Student: The target is the UPF0301 protein RER_60040 from Rhodococcus erythropolis, and the binder is an 80-residue minibinder.

Target sequence: MAHAEEPEDRMAWIEPEVRPGSLLVSSTDLTEPAFRRTVIYMIEHNDAGSLGVIVNRPSETAVQNVLPQWSPLTAHPSALYIGGPVKRDSALCLGIARNGARIDGVAGLRRVDGKVVMVDLDSDPEVIAPLVEGIRIFAGYSGWTLGQLDSELEREDWMVISSLPSDVLTPPRVDVWARVLRRQPLPVAMLASHPIEVERN

Starting design: PPRPGTEEDDLDADALFLFTKLHMYLPDEFDKLSSEQIAKVFEKIKEEIKKYGFEELKKKFKELIEIIKEYIEELLKAAQ

Structure prediction before any mutation:
Amino acid sequence: MAHAEEPEDRMAWIEPEVRPGSLLVSSTDLTEPAFRRTVIYMIEHNDAGSLGVIVNRPSETAVQNVLPQWSPLTAHPSALYIGGPVKRDSALCLGIARNGARIDGVAGLRRVDGKVVMVDLDSDPEVIAPLVEGIRIFAGYSGWTLGQLDSELEREDWMVISSLPSDVLTPPRVDVWARVLRRQPLPVAMLASHPIEVERN
Amino acid sequence: PPRPGTEEDDLDADALFLFTKLHMYLPDEFDKLSSEQIAKVFEKIKEEIKKYGFEELKKKFKELIEIIKEYIEELLKAAQ
């Protein structure tokens, strides 16, 4: 049973609290290299801590090369995503449940929010395949100790925004950070026009 | 001020990873826990990591499920 204190100076039109299924969208002022211009999907937020995955950092590692049994279920691109800087040698998996699929009670499958589920990569892909429309596999994750995320929210390092299932399985070559912001009401949508520094070779 | 999503507390990071995996197999049990009890489960997971090691617990995850399930049952009985 988790809760977060409301920051005294937060803008009221952004979501007031983090919960599983929230997006953390990095502030333009967040310069930490691991998190600059990121969108994090939150999976856990409770008194054990907070855990999420960056949904918009694909890697060059193909899922076929490291987890071939799961590759057929992955959404395009079928690459590992970098979920965060913590435990990069461990993997987490999110999926989108098919309409009408019975998720409750299936070992190795847990609803996070709406149609979004966690999938245990140690389970049987043949059991999972009929239950999900697609999955995405994340190497590493973003983790916070109790109180740490609350402090970051108070500093306004993150905007808390409601997710859509499509945010978890982001398409290639889309500026997801800007897209999530653009669908918000003004004035937040104006942040999507914030200039980005284009990385050069 | 703390850095976002750091790797500096490896024990907490390992425990949080195992916590989220255990949540997939014990959802009803976890849903019954108070905030204080969730913190105790987190500390119990850290104790198991110290005893056996993170990689060994990943290999013997079914045993970890039973250990944590029994511990939760004890916490819930003690609260009644």

How does the binder sit?

Tutor: The structures and outcomes here are all computed; none of these binders has been made or measured. Helix 1 supplies most of the interface. Its Leu16 lies against the target's Gly49 and Leu51, Phe17 against the target's Ser90, Leu92 and Tyr141, and Met24 against a patch around the target's Met118. Thr20 and His23 hydrogen-bond to the target's Glu44, while Asp14 and Lys21 form salt bridges. The opening loop and helices 3 and 4 add further contacts.

Student: With that as the parent sequence, what happens on changing the binder's alanine 13 to aspartate and histidine 23 to valine?

Tutor: The candidate ranks far worse. Valine still touches the target's Arg110 but cannot hydrogen-bond to its Glu44, and the binder's Thr20 loses that bond too. Asp13 keeps a backbone bond to the target's Tyr141 while trading the target's Lys87 for Val86. Either edit could be responsible.

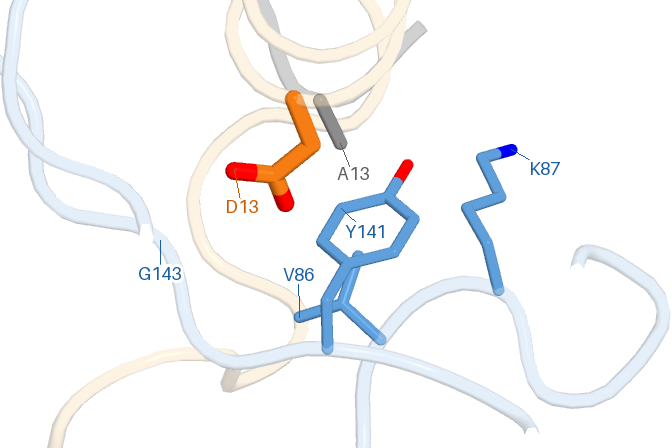
Alanine 13 to aspartate near the target's Val86, Lys87 and Tyr141, with the old side chain gray, the new one orange and target residues blue. In every panel, a dashed line is a polar contact in that particular model; some don't hold up in repeat predictions, and the text doesn't count them.

Student: What about methionine 24 to glutamate?

Tutor: Computed binding goes down sharply. Methionine lies against the target's Arg110, Met118, Val119 and Asp120, whereas the glutamate version cannot be placed reliably. A negative charge is probably unwelcome on a partly nonpolar patch beside an aspartate.

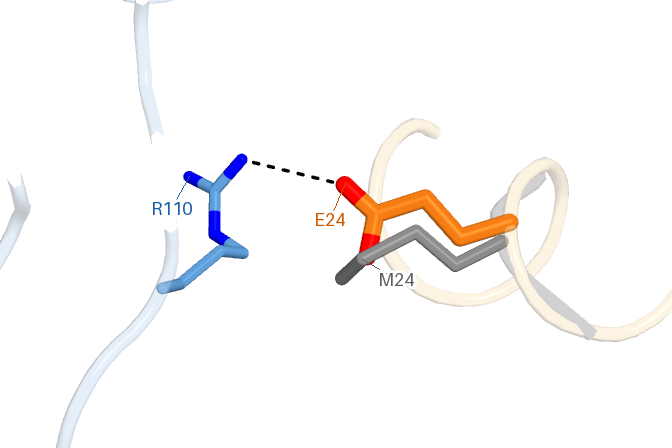
Methionine 24 to glutamate near the target's Arg110, with the old binder overlaid on the new pose.

Student: And histidine 23 to asparagine, alone?

Tutor: It comes out far behind in the prediction. Contact with the target's Arg110 survives, but the hydrogen bond to its Glu44 goes. Asparagine is polar yet shorter than histidine, which suggests that this bond depends on reach and geometry.

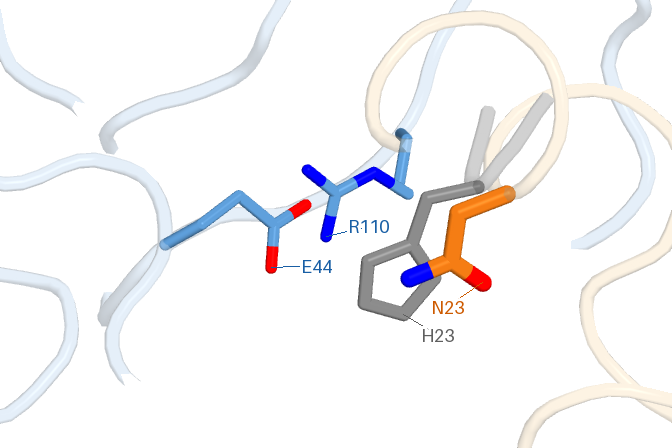
Histidine 23 to asparagine, with the target's Glu44 and Arg110.

Student: How does tyrosine 25 to serine fare?

Tutor: It ranks better and becomes the parent sequence. On helix 1, tyrosine rests on the target's Ala107 and Gly108 and hydrogen-bonds to its Asp120; serine has no lasting partner. The binder's Thr20 gains contact with the target's Leu51 but loses its hydrogen bond. With so much given up, the contacts do not explain the gain.

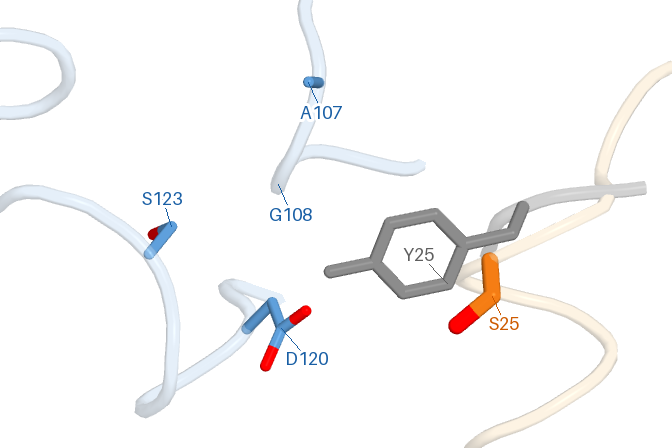
Tyrosine 25 to serine beside the target's Ala107, Gly108 and Asp120.

Student: Suppose we change aspartate 10 to glutamate and tyrosine 52 to glycine.

Tutor: Predicted binding is about the same, so the parent sequence stays. Asp10 in helix 1 only grazes the target's Lys87, and glutamate holds no contact. Position 52 in helix 3 does not engage the target with either residue, so there seems little to lose.

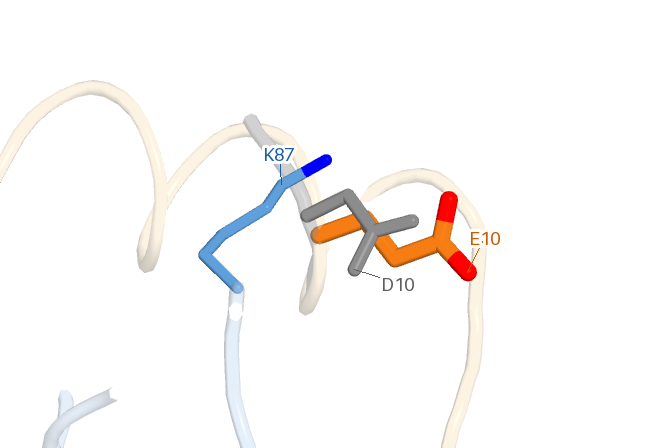
Aspartate 10 to glutamate near the target's Lys87.

Student: What of phenylalanine 19 to histidine with phenylalanine 54 to tryptophan?

Tutor: That candidate is predicted to bind much more weakly. Phe19 in helix 1 covers the target's Glu44, Asn46 and Ala48, of which the smaller, more polar histidine keeps only Ala48. Either ring at 54, in helix 4, meets the target's Lys87. The lost packing points toward position 19, though the edits are not separated.

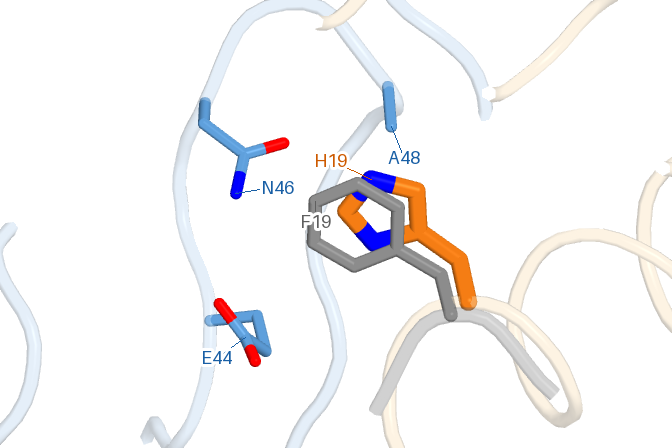
Phenylalanine 19 to histidine, with the target's Glu44, Asn46 and Ala48.

Student: Aspartate 12 to glutamine?

Tutor: The ranking hardly moves, and the edit is not kept. Both side chains lean from helix 1 onto the target's Thr145, a contact that apparently needs no charge.

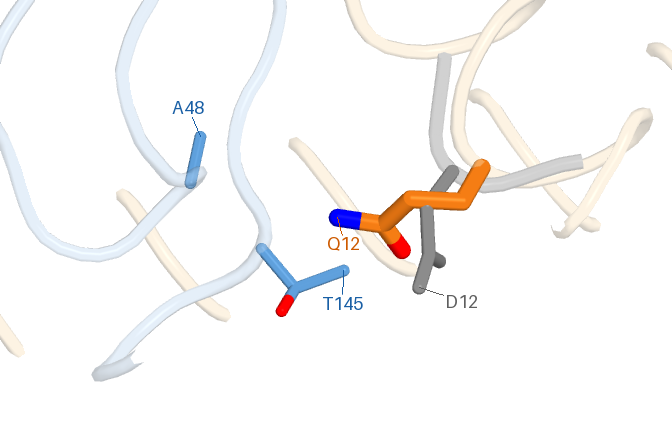
Aspartate 12 to glutamine near the target's Ala48 and Thr145.

Student: And glutamate 36 to lysine?

Tutor: This also ranks level, leaving the parent sequence unchanged. Glutamate here in helix 3 has no stable partner, and lysine merely brushes the target's Asp47. The charges are opposite, but no salt bridge forms.

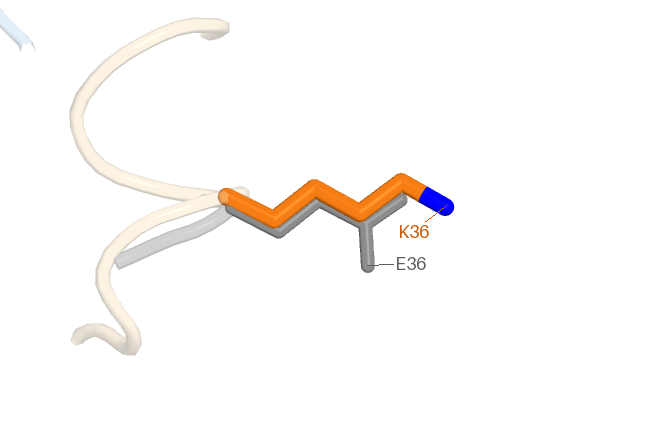
Glutamate 36 to lysine, with no target residue near enough to draw.

Student: What do threonine 20 to leucine and glutamate 55 to histidine do?

Tutor: They make the candidate far less likely to bind, by the model. Leucine retains threonine's contacts with the target's Glu44, Leu51 and Met118 and adds its Arg110, but the binder shifts, and Ala13 loses its backbone bond to the target's Tyr141. His55 removes a negative charge near the target's Asp89, which ought to help. Leucine may be too bulky here, although the pairing leaves that uncertain.

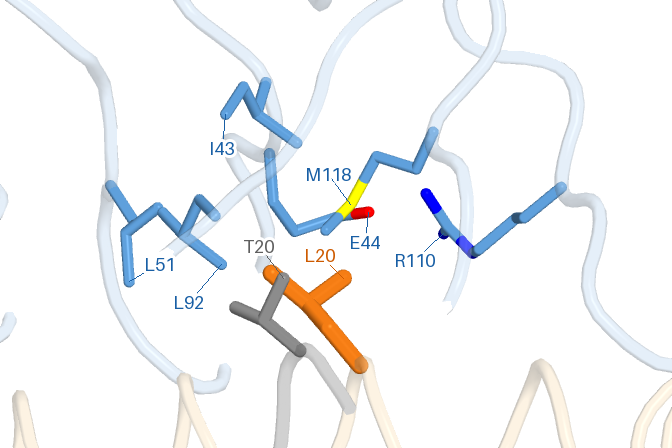
Threonine 20 to leucine among the target's Glu44, Leu51, Arg110 and Met118.

Student: How about methionine 24 to isoleucine with alanine 39 to glycine?

Tutor: Computed binding holds steady, and the pair is set aside. Isoleucine keeps the target's Met118 and Asp120, exchanging its Arg110 and Val119 for Gly108. Unlike glutamate, it preserves the nonpolar character this spot seems to prefer. Position 39 in helix 3 skims the target's Asp47 either way.

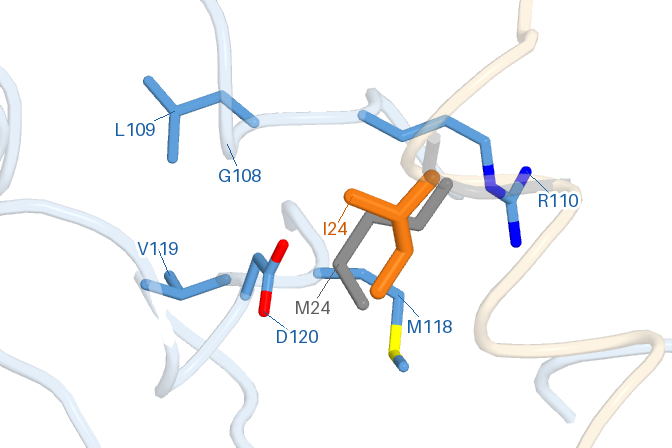
Methionine 24 to isoleucine among the target's Gly108, Arg110, Met118 and Asp120.

Student: Now proline 2 to serine, isoleucine 38 to serine and lysine 58 to glutamine.

Tutor: Together they rank worse. In the opening loop, Ser2 gives up proline's packing against the target's Phe35 and Trp144. In helix 3, Ser38 keeps the target's Asn46 but loses its Asp47 and Ala48. In helix 4, Gln58 lacks lysine's hydrogen bond to the target's Ser90. The binder also shifts, and any of these losses could contribute.

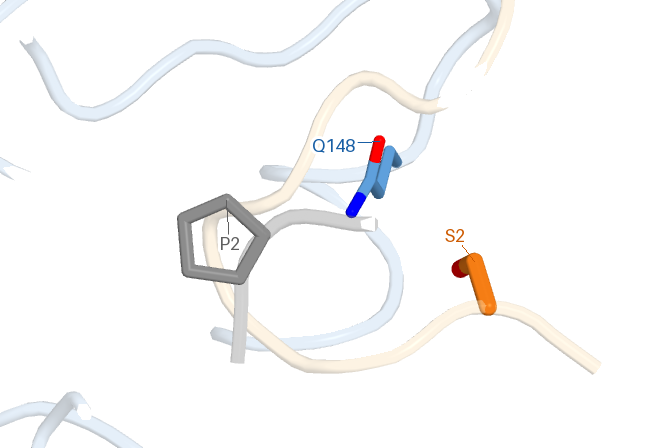
Proline 2 to serine near the target's Gln148, with the old binder overlaid on the new pose.

Student: What follows from lysine 21 to asparagine and histidine 23 to tyrosine?

Tutor: Predicted binding falls steeply. In the parent sequence, Lys21 forms a salt bridge with the target's Asp122 and His23 bonds to the target's Glu44. The candidate has no dependable placement, so I can only infer that losing the charge, enlarging the ring, or both, upsets these polar contacts.

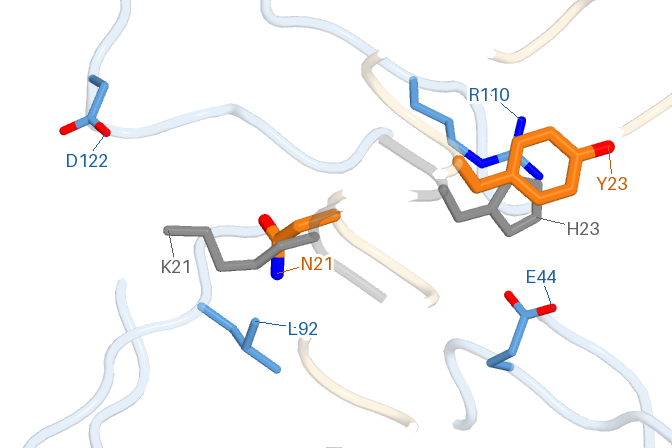
Histidine 23 to tyrosine and lysine 21 to asparagine, with the target's Glu44, Arg110 and Asp122.

Student: And phenylalanine 42 to alanine with phenylalanine 54 to serine?

Tutor: The pair comes out slightly ahead in the prediction, and both edits join Ser25 in the parent sequence. Alanine in helix 3 still reaches the target's Ala48, while Ser54 lets go of the target's Lys87. The binder's Leu16 gains contact with the target's Ser50. Both rings look dispensable, but neither edit can take the credit alone.

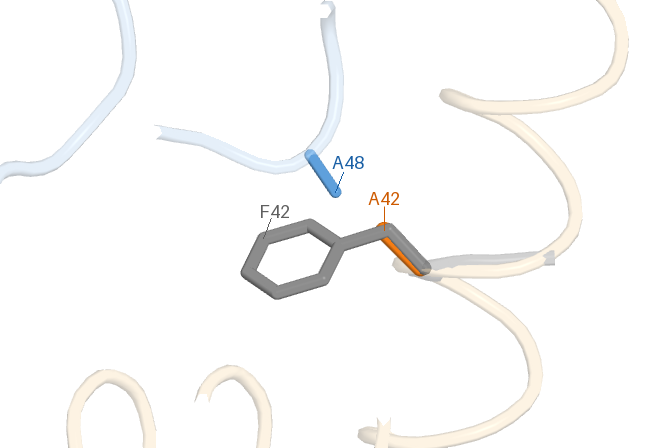
Phenylalanine 42 to alanine beside the target's Ala48.

Student: What about phenylalanine 17 to tyrosine and histidine 23 to isoleucine?

Tutor: This ranks far worse, with no trustworthy binding arrangement. An added hydroxyl might fit poorly where Phe17 meets the target's Ser90, Leu92 and Tyr141. However, isoleucine cannot supply histidine's bond to the target's Glu44, and the asparagine result suggests that could be enough.

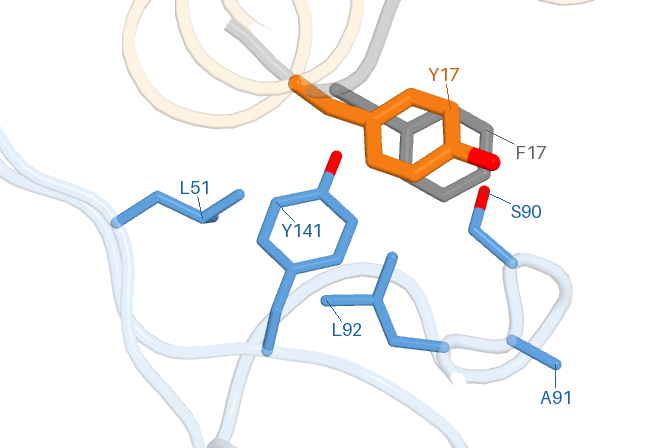
Phenylalanine 17 to tyrosine among the target's Ser90, Leu92 and Tyr141.

Student: What if we go back, changing serine 25 to tyrosine?

Tutor: The prediction is essentially a tie, so serine stays. Tyrosine recovers the target's Ala107, Gly108 and Asp120, hydrogen bond included, but the binder shifts and its Leu16 and Thr20 lose some packing. Those effects may cancel. Since serine ranks better in the starting design, the preference seems to depend on the surrounding sequence.

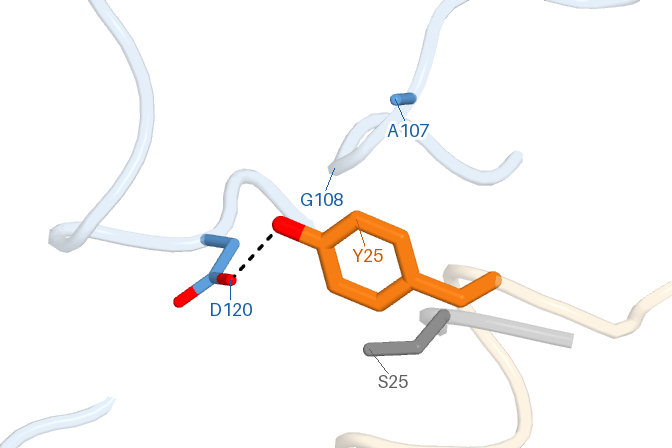
Serine 25 to tyrosine, with the target's Ala107, Gly108 and Asp120.

Student: Alanine 42 to tryptophan?

Tutor: Modelled binding drops a long way. Tryptophan keeps the target's Ala48 and reaches its Thr145, but the binder's Leu16 comes away from the target's Gly49, Ser50 and Gly143. Alanine and phenylalanine both fit at 42, so the still larger ring probably pries helix 1 from its seat.

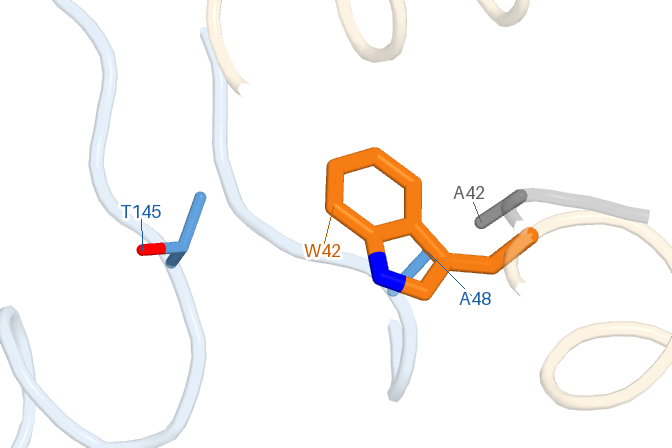
Alanine 42 to tryptophan near the target's Ala48 and Thr145.

Student: How do proline 2 to isoleucine, methionine 24 to isoleucine and serine 25 to tyrosine do together?

Tutor: The candidate is predicted to bind more tightly and becomes the parent sequence. Where Pro2 only grazes the target's Gln148, Ile2 lies along the target's Gly143, Trp144 and Thr145, with a backbone-to-backbone hydrogen bond to that glycine. Unlike proline, isoleucine has a backbone NH to donate. Ile24 adds the target's Gly108 and Leu109 while losing its Val119, and Tyr25 bonds to the target's Asp120 again. The edits at 24 and 25 each appear in an earlier tie, which hints at position 2, but nothing isolates it.

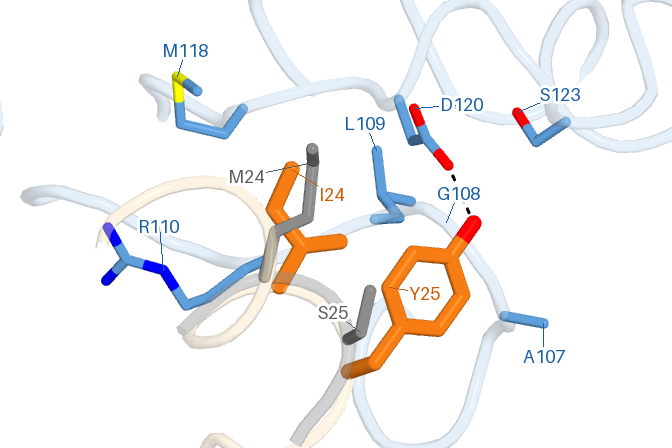
Methionine 24 to isoleucine and serine 25 to tyrosine, with the target's Gly108, Leu109, Met118 and Asp120.

Student: And proline 1 to tryptophan with alanine 39 to histidine?

Tutor: Computed binding is little changed, and neither is kept. Trp1 retains the target's Phe35 and Trp144, loses its Trp158 and spreads onto its Glu32, Ala34 and Pro85. His39 bonds to the backbone of the target's Asp47. Meanwhile the binder's Arg3 loses its salt bridge to the target's Glu32, perhaps offsetting the gains.

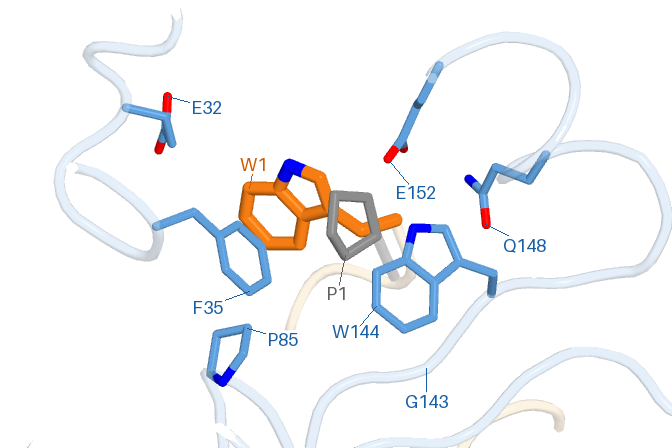
Proline 1 to tryptophan among the target's Glu32, Phe35, Pro85 and Trp144.

Student: What about arginine 3 to tyrosine and serine 35 to glycine?

Tutor: They rank alongside the parent sequence, which stays. Tyrosine replaces the salt bridge to the target's Glu32 with packing, keeps its Phe35 and adds its Pro85, possibly an even trade. Gly35 in helix 3 loosens serine's contact with the target's Asp47.

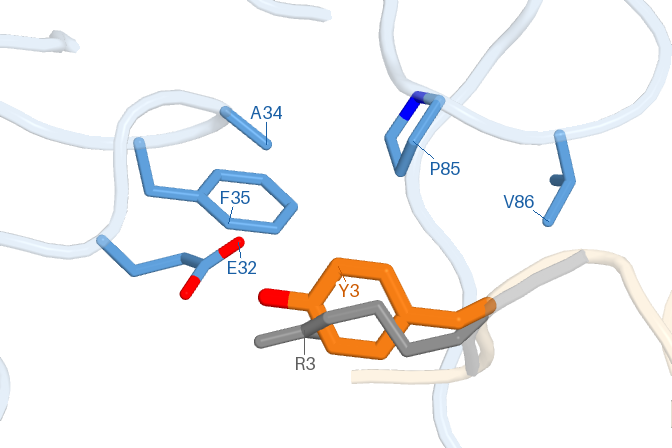
Arginine 3 to tyrosine near the target's Glu32, Phe35 and Pro85.

Student: Which design is best overall?

Tutor: The current parent sequence, which ranks far better than the start. It carries proline 2 to isoleucine, methionine 24 to isoleucine, phenylalanine 42 to alanine and phenylalanine 54 to serine, with tyrosine restored at 25. Its interface is predicted with confidence.

Final design: PIRPGTEEDDLDADALFLFTKLHIYLPDEFDKLSSEQIAKVAEKIKEEIKKYGSEELKKKFKELIEIIKEYIEELLKAAQ

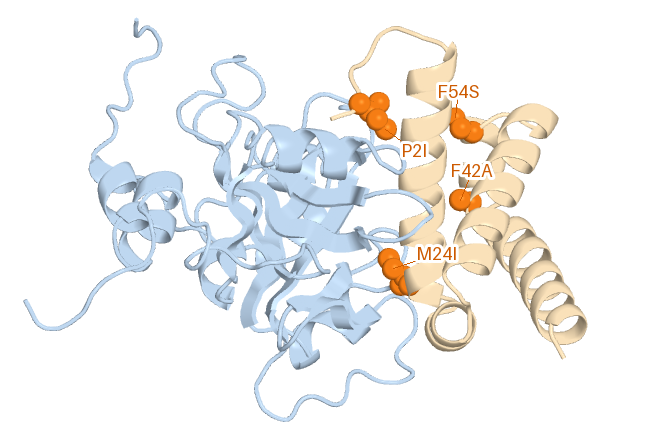
The whole final complex, with the target pale blue, the binder pale orange and side chains that differ from the start as orange spheres.

Student: So what does this target want from a binder?

Tutor: The predictions favor a helix 1 that combines close packing with well-placed polar groups. Single edits give the clearest support for His23, bonded to the target's Glu44, and for a nonpolar residue at 24 against the target's Met118, where isoleucine also serves. Leu16, aromatic Phe17 and Phe19, compact Thr20, and Lys21 facing the target's Asp120 and Asp122 complete that face, though their support comes from contacts or combined edits.

Around it, the predictions favor an opening loop with Ile2 paired to the backbone of the target's Gly143, Ile38 against the target's Asn46 to Ala48, and perhaps small residues at 42 and 54. Binder positions 10, 12 and 36 tolerate the changes tried, and 25 depends on context. They argue against replacing His23, putting a negative charge at 24, or adding tryptophan at 42 and possibly bulk at 20. Extra contacts at one position appear to be worth little if they cost helix 1 its fit.